Q: What chemical problem does this site on the large ribosomal subunit protein bL12 pose?

A: Its mostly helical surface mixes oily side chains with charged ones, especially lysines. A binder has to cover the oily parts while leaving charges and backbone polar groups access to partners or water. All the structures and binding effects here are computed, with none measured in a laboratory.

Q: The target sequence is: MEGMVKIIEQMSVLELSELVKVLEDRFGVSAAPAVAAVAAAGAPGAGAGAEEEKSVFDVILTDIGPKKINVIKEVRALTSLGLKEAKDLVEAAPKEVKTELPKEEAEKMKKQLEAAGAKVELK

The starting minibinder, which receives the mutations, is: SYKEPMQVALLDVLTRKSNRDVAAIRREAAAGSGMSAAEAARRVRETERAYSDIFDRFFFIIDSLPDNQ

Structure prediction before any mutation:
């Protein structure tokens, strides 16, 4: 494993693309997007629009942007999810990443996810 | 399972490579290479999408391997 990672680190993006193509052919597989059926968030917009100072916030990943792998890495670090679960969450966007966070933690998480290229809302 | 540690290592290396390649494009644009801001942004997005595609394909390949125990 360590030898393989080192080889990958030294390869160009073009060489990596060719490698994955060869591996897909060798193993008789191809990447197919699995559409995860995410239960519709039953979040009716029951918010009365009253502007109250909230003590806790939900962090919503609204758009993952062009840097999906960076967003997956950040979600995994921020949520302690396993890699598959973090990948599924990111691919299911819009999706709640964390709920009921103190304002400061929610803003920090939002900034970290935005730095990775995602769009995030606090609710 | 051996699959997740392998996929995590792959995520780490591809993220570092993507960030490195993007930084190189931006340095080239800043150095007055004749590359417009729009062209630099386009190349950055293409690079980022390429690494995301590579990760998805590697992830799937590893996930499809038999579970040896």

How is binding predicted to shift, if at all, with lysine in place of Gln7?

A: It shifts downward. Gln7, in the binder's first helix, only grazes the target's Leu83, and the lysine design has no reliable placement. Added positive charge may be unwelcome near a lysine-rich surface, though no contact shows this.

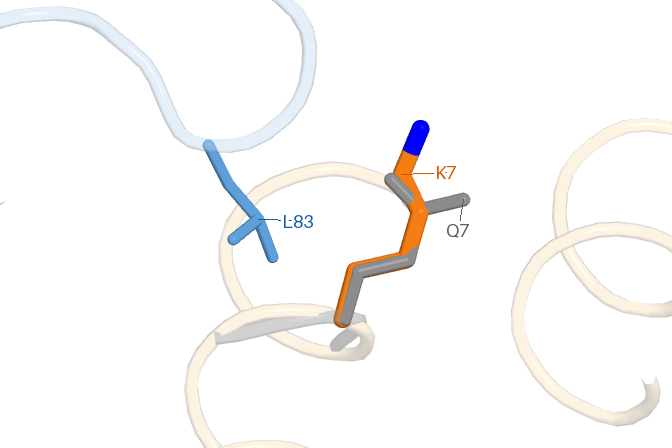
Lysine in place of Gln7 near the target's Leu83, with the old side chain gray, the new one orange and the target blue. Each close-up shows one of several predicted models, with close polar atoms joined by dashes; the discussion ignores those that don't recur across predictions.

Q: Tryptophan in place of Pro5, with tyrosine in place of Asp56: keep or toss?

A: Toss; predicted binding worsens. Pro5, in the first helix, brushes the target's Met1, while Asp56, in the second, forms salt bridges with the target's Lys68 and Lys87. Tyrosine cannot supply that charge, but the new arrangement is uncertain and either mutation could be responsible.

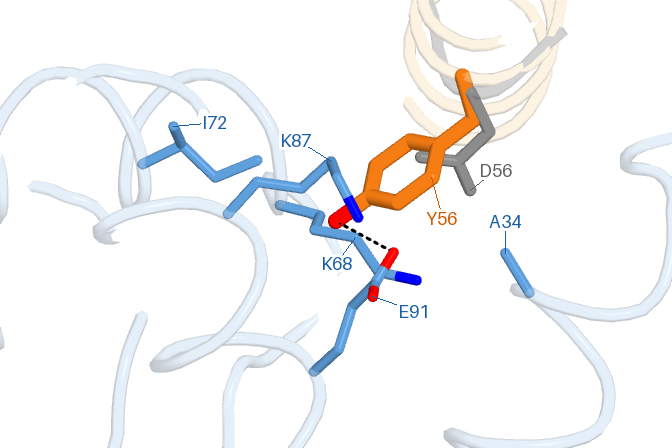
Tyrosine in place of Asp56, with the target's Lys68, Lys87 and Glu91.

Q: Would proline in place of Leu14 be expected to raise or lower binding?

A: Lower it sharply, most likely. Leu14 lies lightly against the target's Ile8, Leu16 and Ile69, and the variant finds no dependable fit. Proline lacks the backbone hydrogen a helix needs, so it probably disrupts the first helix.

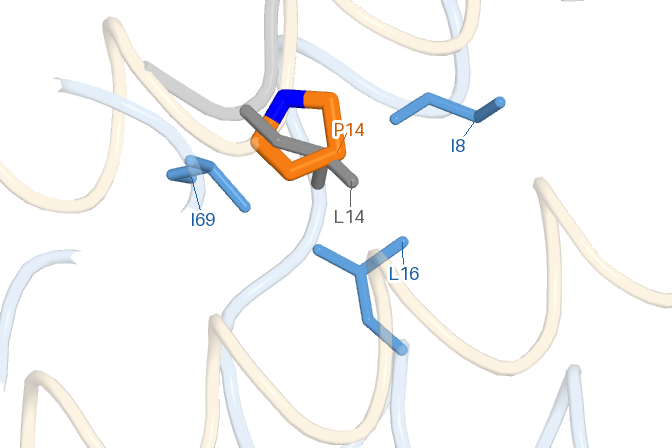
Proline in place of Leu14, overlaid on the earlier pose, with the target's Ile8, Leu16 and Ile69.

Q: How does predicted binding shift with proline in place of Phe59?

A: Steeply downward. From the second helix, Phe59 rests against the target's Leu83, Lys84 and Lys87, where the lysines' hydrocarbon stems suit an aromatic ring. The variant cannot be placed with confidence, perhaps because proline both removes the ring and strains the helix.

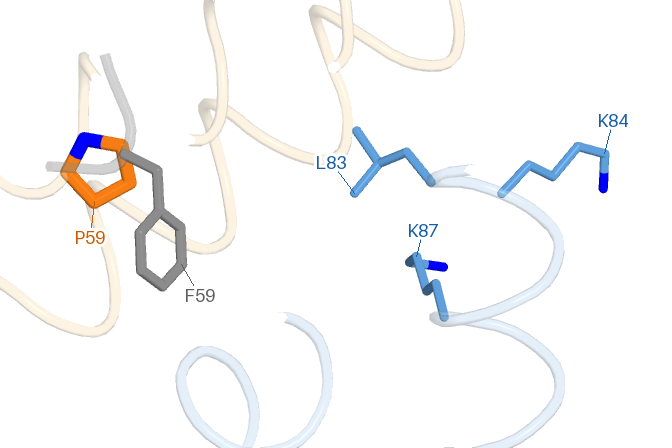
Proline in place of Phe59, with the target's Leu83, Lys84 and Lys87.

Q: Tyrosine in place of Arg49: keep or toss?

A: Keep; predicted binding improves, making this the current lead. Arg49, in the second helix, hardly reaches Pro66 in a target loop, whereas tyrosine settles against it. Aromatic faces pair well with proline rings, which may explain the gain.

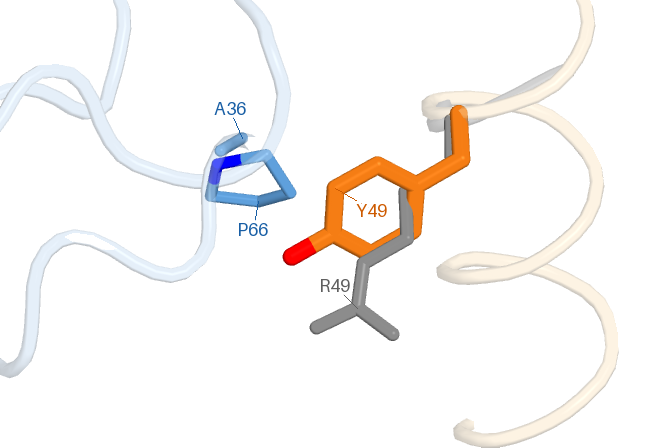
Tyrosine in place of Arg49, with the target's Ala36 and Pro66.

Q: Relative to the current lead, would aspartate in place of Ser52 be expected to raise or lower binding?

A: Lower it greatly, most likely. Ser52, in the second helix, skims the target from Pro66 to Ile69. Aspartate leans on the target's Lys68 and hydrogen-bonds to the backbone of Lys68 and Ile69. Those contacts look helpful, but may not repay the cost of stripping water from a charged group.

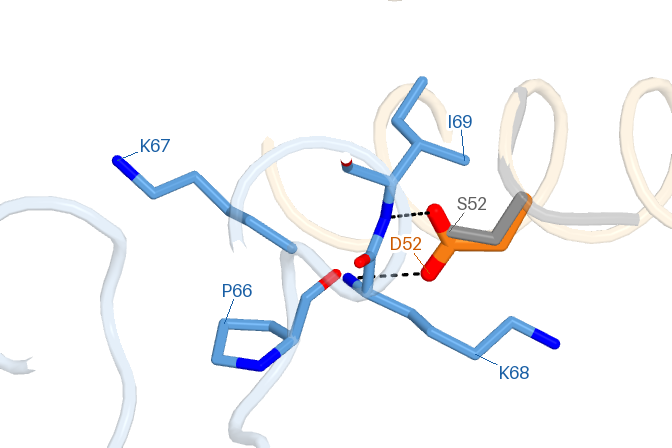
Aspartate in place of Ser52, with the target's Pro66 through Ile69.

Q: Does predicted binding shift with tyrosine in place of Leu10?

A: Not appreciably, so Leu10 stays. The larger ring turns the first helix's glancing contact with the target's Ile8 into a fuller one, apparently to little benefit.

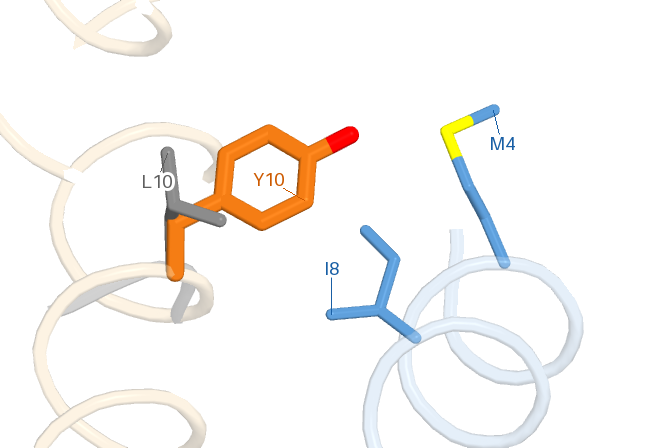
Tyrosine in place of Leu10, with the target's Met4 and Ile8.

Q: Valine in place of Thr15, with asparagine in place of Ser52: keep or toss?

A: Keep; predicted binding improves, and both enter the current lead. In the first helix, valine trades threonine's hydroxyl for a methyl, retaining contact with the target's Asn70 and Lys73 and adding oily Ile69. Asparagine rests against the target's Lys68 and hydrogen-bonds to the backbone of Pro66, Lys68 and Ile69. Unlike aspartate, it is neutral and can donate a hydrogen bond as well as accept one. The binder's Ile54 loses touch with the target's Ser17, and neither mutation can be credited alone.

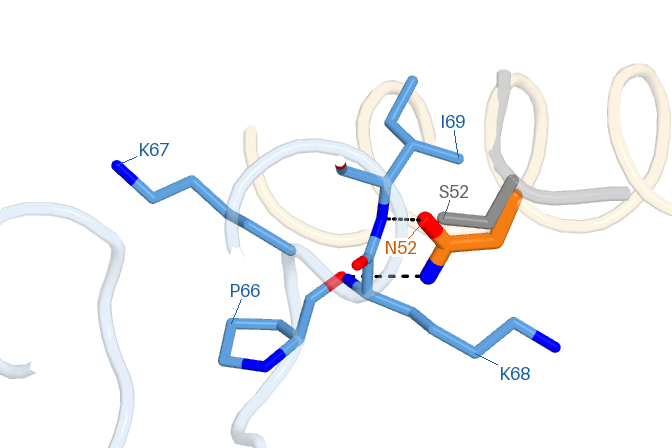
Asparagine in place of Ser52, with the target's Pro66 through Ile69.

Q: Would glutamine in place of Asp12 be expected to raise or lower binding?

A: Neither, most likely, and Asp12 stays. This first-helix residue starts with a salt bridge to the target's Lys73, but in the current lead they scarcely meet. Glutamine has no lasting partner, and there seems little left to lose.

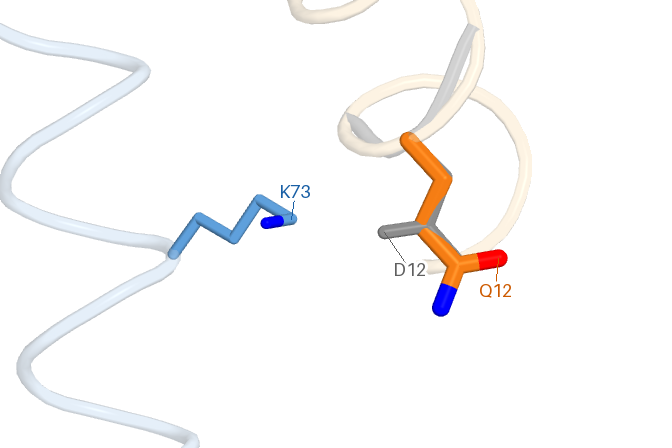
Glutamine in place of Asp12, with the target's Lys73.

Q: How does predicted binding shift with aspartate in place of Phe60?

A: It hardly moves, so Phe60 is retained. The ring, in the second helix, lies against the target's Ser30, while aspartate just brushes Val29. Tolerating so drastic a swap suggests that this position contributes little.

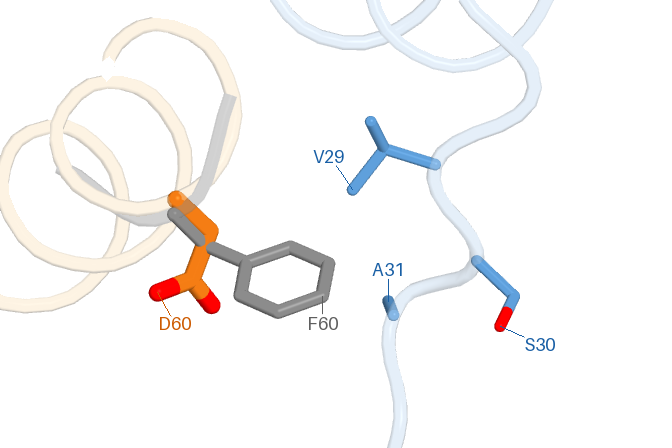
Aspartate in place of Phe60, with the target's Val29, Ser30 and Ala31.

Q: Glutamate in place of Asp21: keep or toss?

A: Either; predicted binding is essentially unaffected, and Asp21 stays. Both acids reach only faintly from the first helix to the target's Val13, which offers no charge to pair with. The binder's Lys17 leaves the target's Leu16 without evident cost.

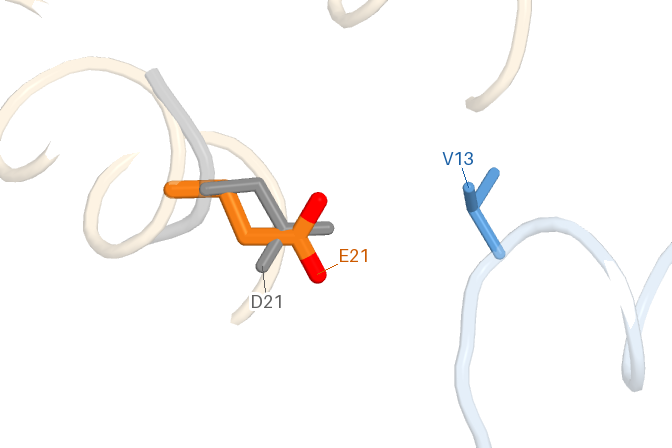
Glutamate in place of Asp21, with the target's Val13.

Q: Would tyrosine in place of Val13 be expected to raise or lower binding?

A: Raise it, most likely, and this becomes the current lead. Val13, in the first helix, nestles against the target's Val5, Ile8 and Glu9, yet tyrosine only grazes Glu15. The binder repositions: its Tyr2 meets the target's Phe27 and its Met6 meets Leu23, while its Arg16 and Lys17 let go of the target's Glu9. The gain may come from that new hydrophobic packing, since the tyrosine's own contact explains little.

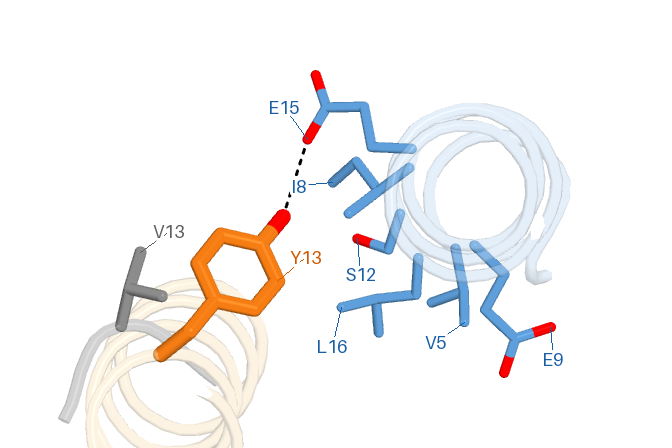
Tyrosine in place of Val13, with the target's Val5, Ile8, Glu9 and Glu15.

Q: How does predicted binding shift with glycine in place of Asn52 and alanine in place of Leu65?

A: Far downward. Glycine has no side chain to hydrogen-bond with the target's Pro66 to Ile69 backbone, and alanine, in the binder's tail loop, loses leucine's contact with the target's Phe27. The binder docks differently, with the glycine backbone hydrogen-bonded to the target's Arg76. Either loss could be the cause.

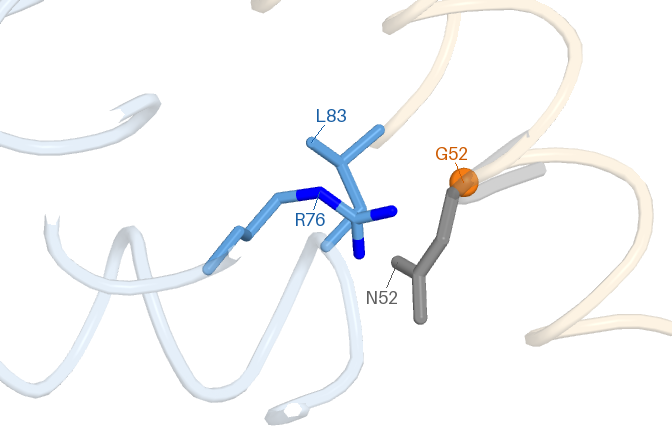
Glycine in place of Asn52, with the old binder overlaid on the new pose and the target's Arg76 and Leu83.

Q: Leucine in place of Asp56, with valine in place of Ile61: keep or toss?

A: Toss; predicted binding worsens. Leucine gives up the salt bridges to the target's Lys68 and Lys87 for faint contacts. Farther along the second helix, valine meets the target's Leu23, Glu24 and Phe27, where Ile61 now has no regular partner. The binder moves, its Tyr13 engaging the target's Ile8 and Glu9 while its Tyr2, Met6 and Phe55 lose contacts. The missing charge is a plausible cause, but is not isolated.

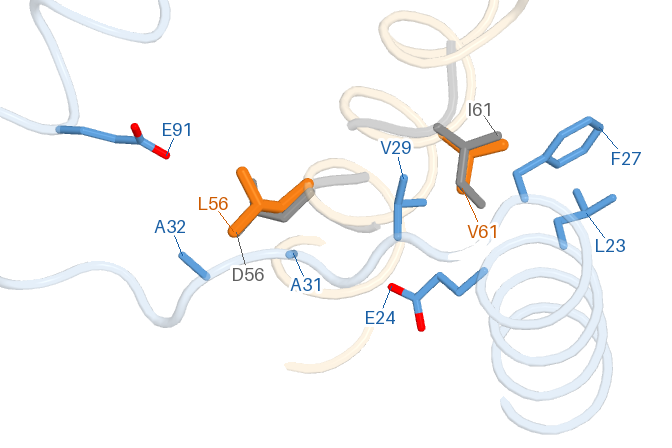
Leucine in place of Asp56 and valine in place of Ile61, with the old binder overlaid on the new pose and the target's Leu23, Glu24, Phe27 and Glu91.

Q: Would histidine in place of Tyr49 be expected to raise or lower binding?

A: Lower it, most likely. The smaller, more polar ring does not hold the target's Pro66, supporting the idea that a broad aromatic face helps there. The binder also slides, gaining contacts with the target's Glu9, Val13 and Glu24 but losing those made by its own Tyr2 and Met6.

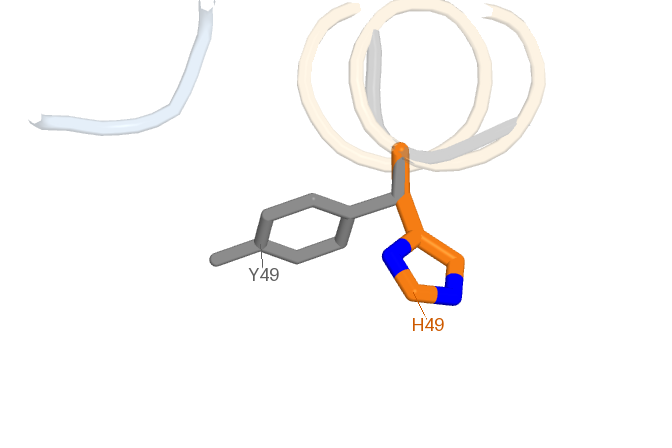
Histidine in place of Tyr49, with the old binder overlaid on the new pose.

Q: How does predicted binding shift with phenylalanine in place of Tyr49 and tryptophan in place of Asp56?

A: Sharply downward, with no trustworthy arrangement to inspect. Phenylalanine keeps a ring that could meet the target's Pro66, whereas bulky tryptophan cannot form the salt bridges to the target's Lys68 and Lys87. That makes tryptophan the likelier cause, though tyrosine's hydroxyl may also matter.

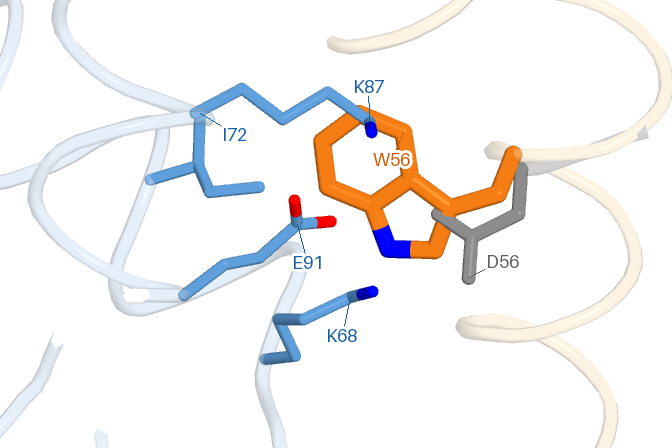
Tryptophan in place of Asp56, overlaid on the earlier pose, with the target's Lys68, Ile72, Lys87 and Glu91.

Q: Valine in place of Ala50: keep or toss?

A: Either; predicted binding is about the same, so Ala50 stays. Neither side chain consistently reaches the target from the second helix. As the binder adjusts, its Phe58 gains the target's Leu19 and its Tyr2 loses the target's Phe27, possibly an even trade.

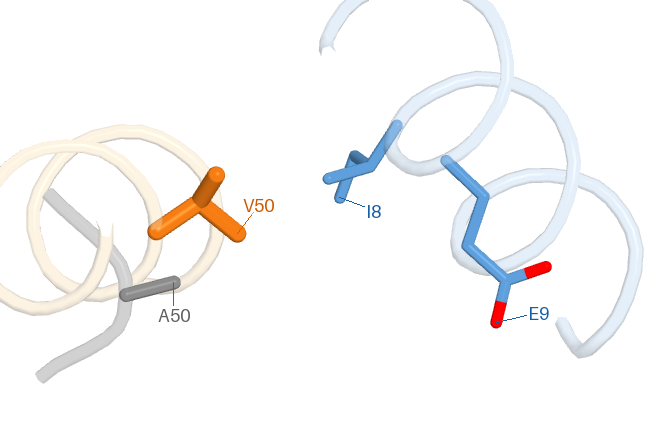
Valine in place of Ala50, with the target's Ile8 and Glu9.

Q: Which design comes out best overall?

A: The one carrying Tyr13, Val15, Tyr49 and Asn52. It is predicted to bind far better than the starting design, with a confidently modelled interface.

Its sequence is: SYKEPMQVALLDYLVRKSNRDVAAIRREAAAGSGMSAAEAARRVRETEYAYNDIFDRFFFIIDSLPDNQ

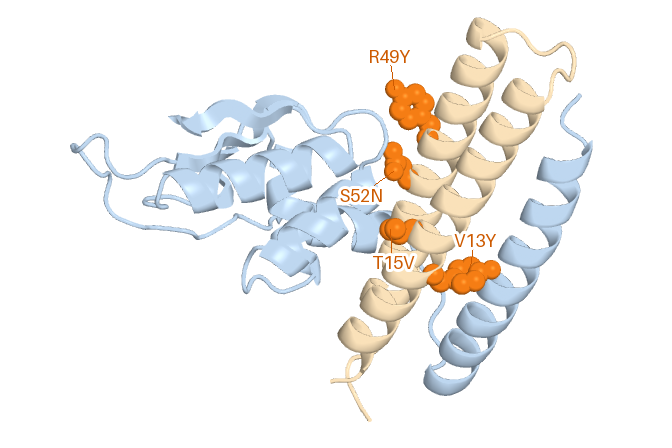
The final complex, with the target pale blue, the binder pale orange and the mutated side chains as orange spheres.

Q: What does this target want from a binder?

A: The predictions favor hydrophobic cover of the target's Ile69 and Leu83, supplied by the binder's Val8, Leu11, Val15, Phe55 and Phe59, and of its Leu23 and Phe27, supplied by the binder's Tyr2, Met6 and Leu65. Most of those positions are not varied alone. Tyrosine is favored at binder position 49, against the target's Pro66, and at 13, where it seems to act by repositioning the binder.

On the polar side, they favor a neutral amide at binder position 52, facing the target's backbone, and an acid at 56, between the target's Lys68 and Lys87 despite the nearby Glu91. Both preferences rest partly on paired mutations. Binder positions 10, 12, 21, 50 and 60 tolerate the replacements tried. The predictions argue against helix prolines at 14 and 59, lysine at 7, histidine at 49, aspartate at 52 and, less certainly, uncharged bulk at 56.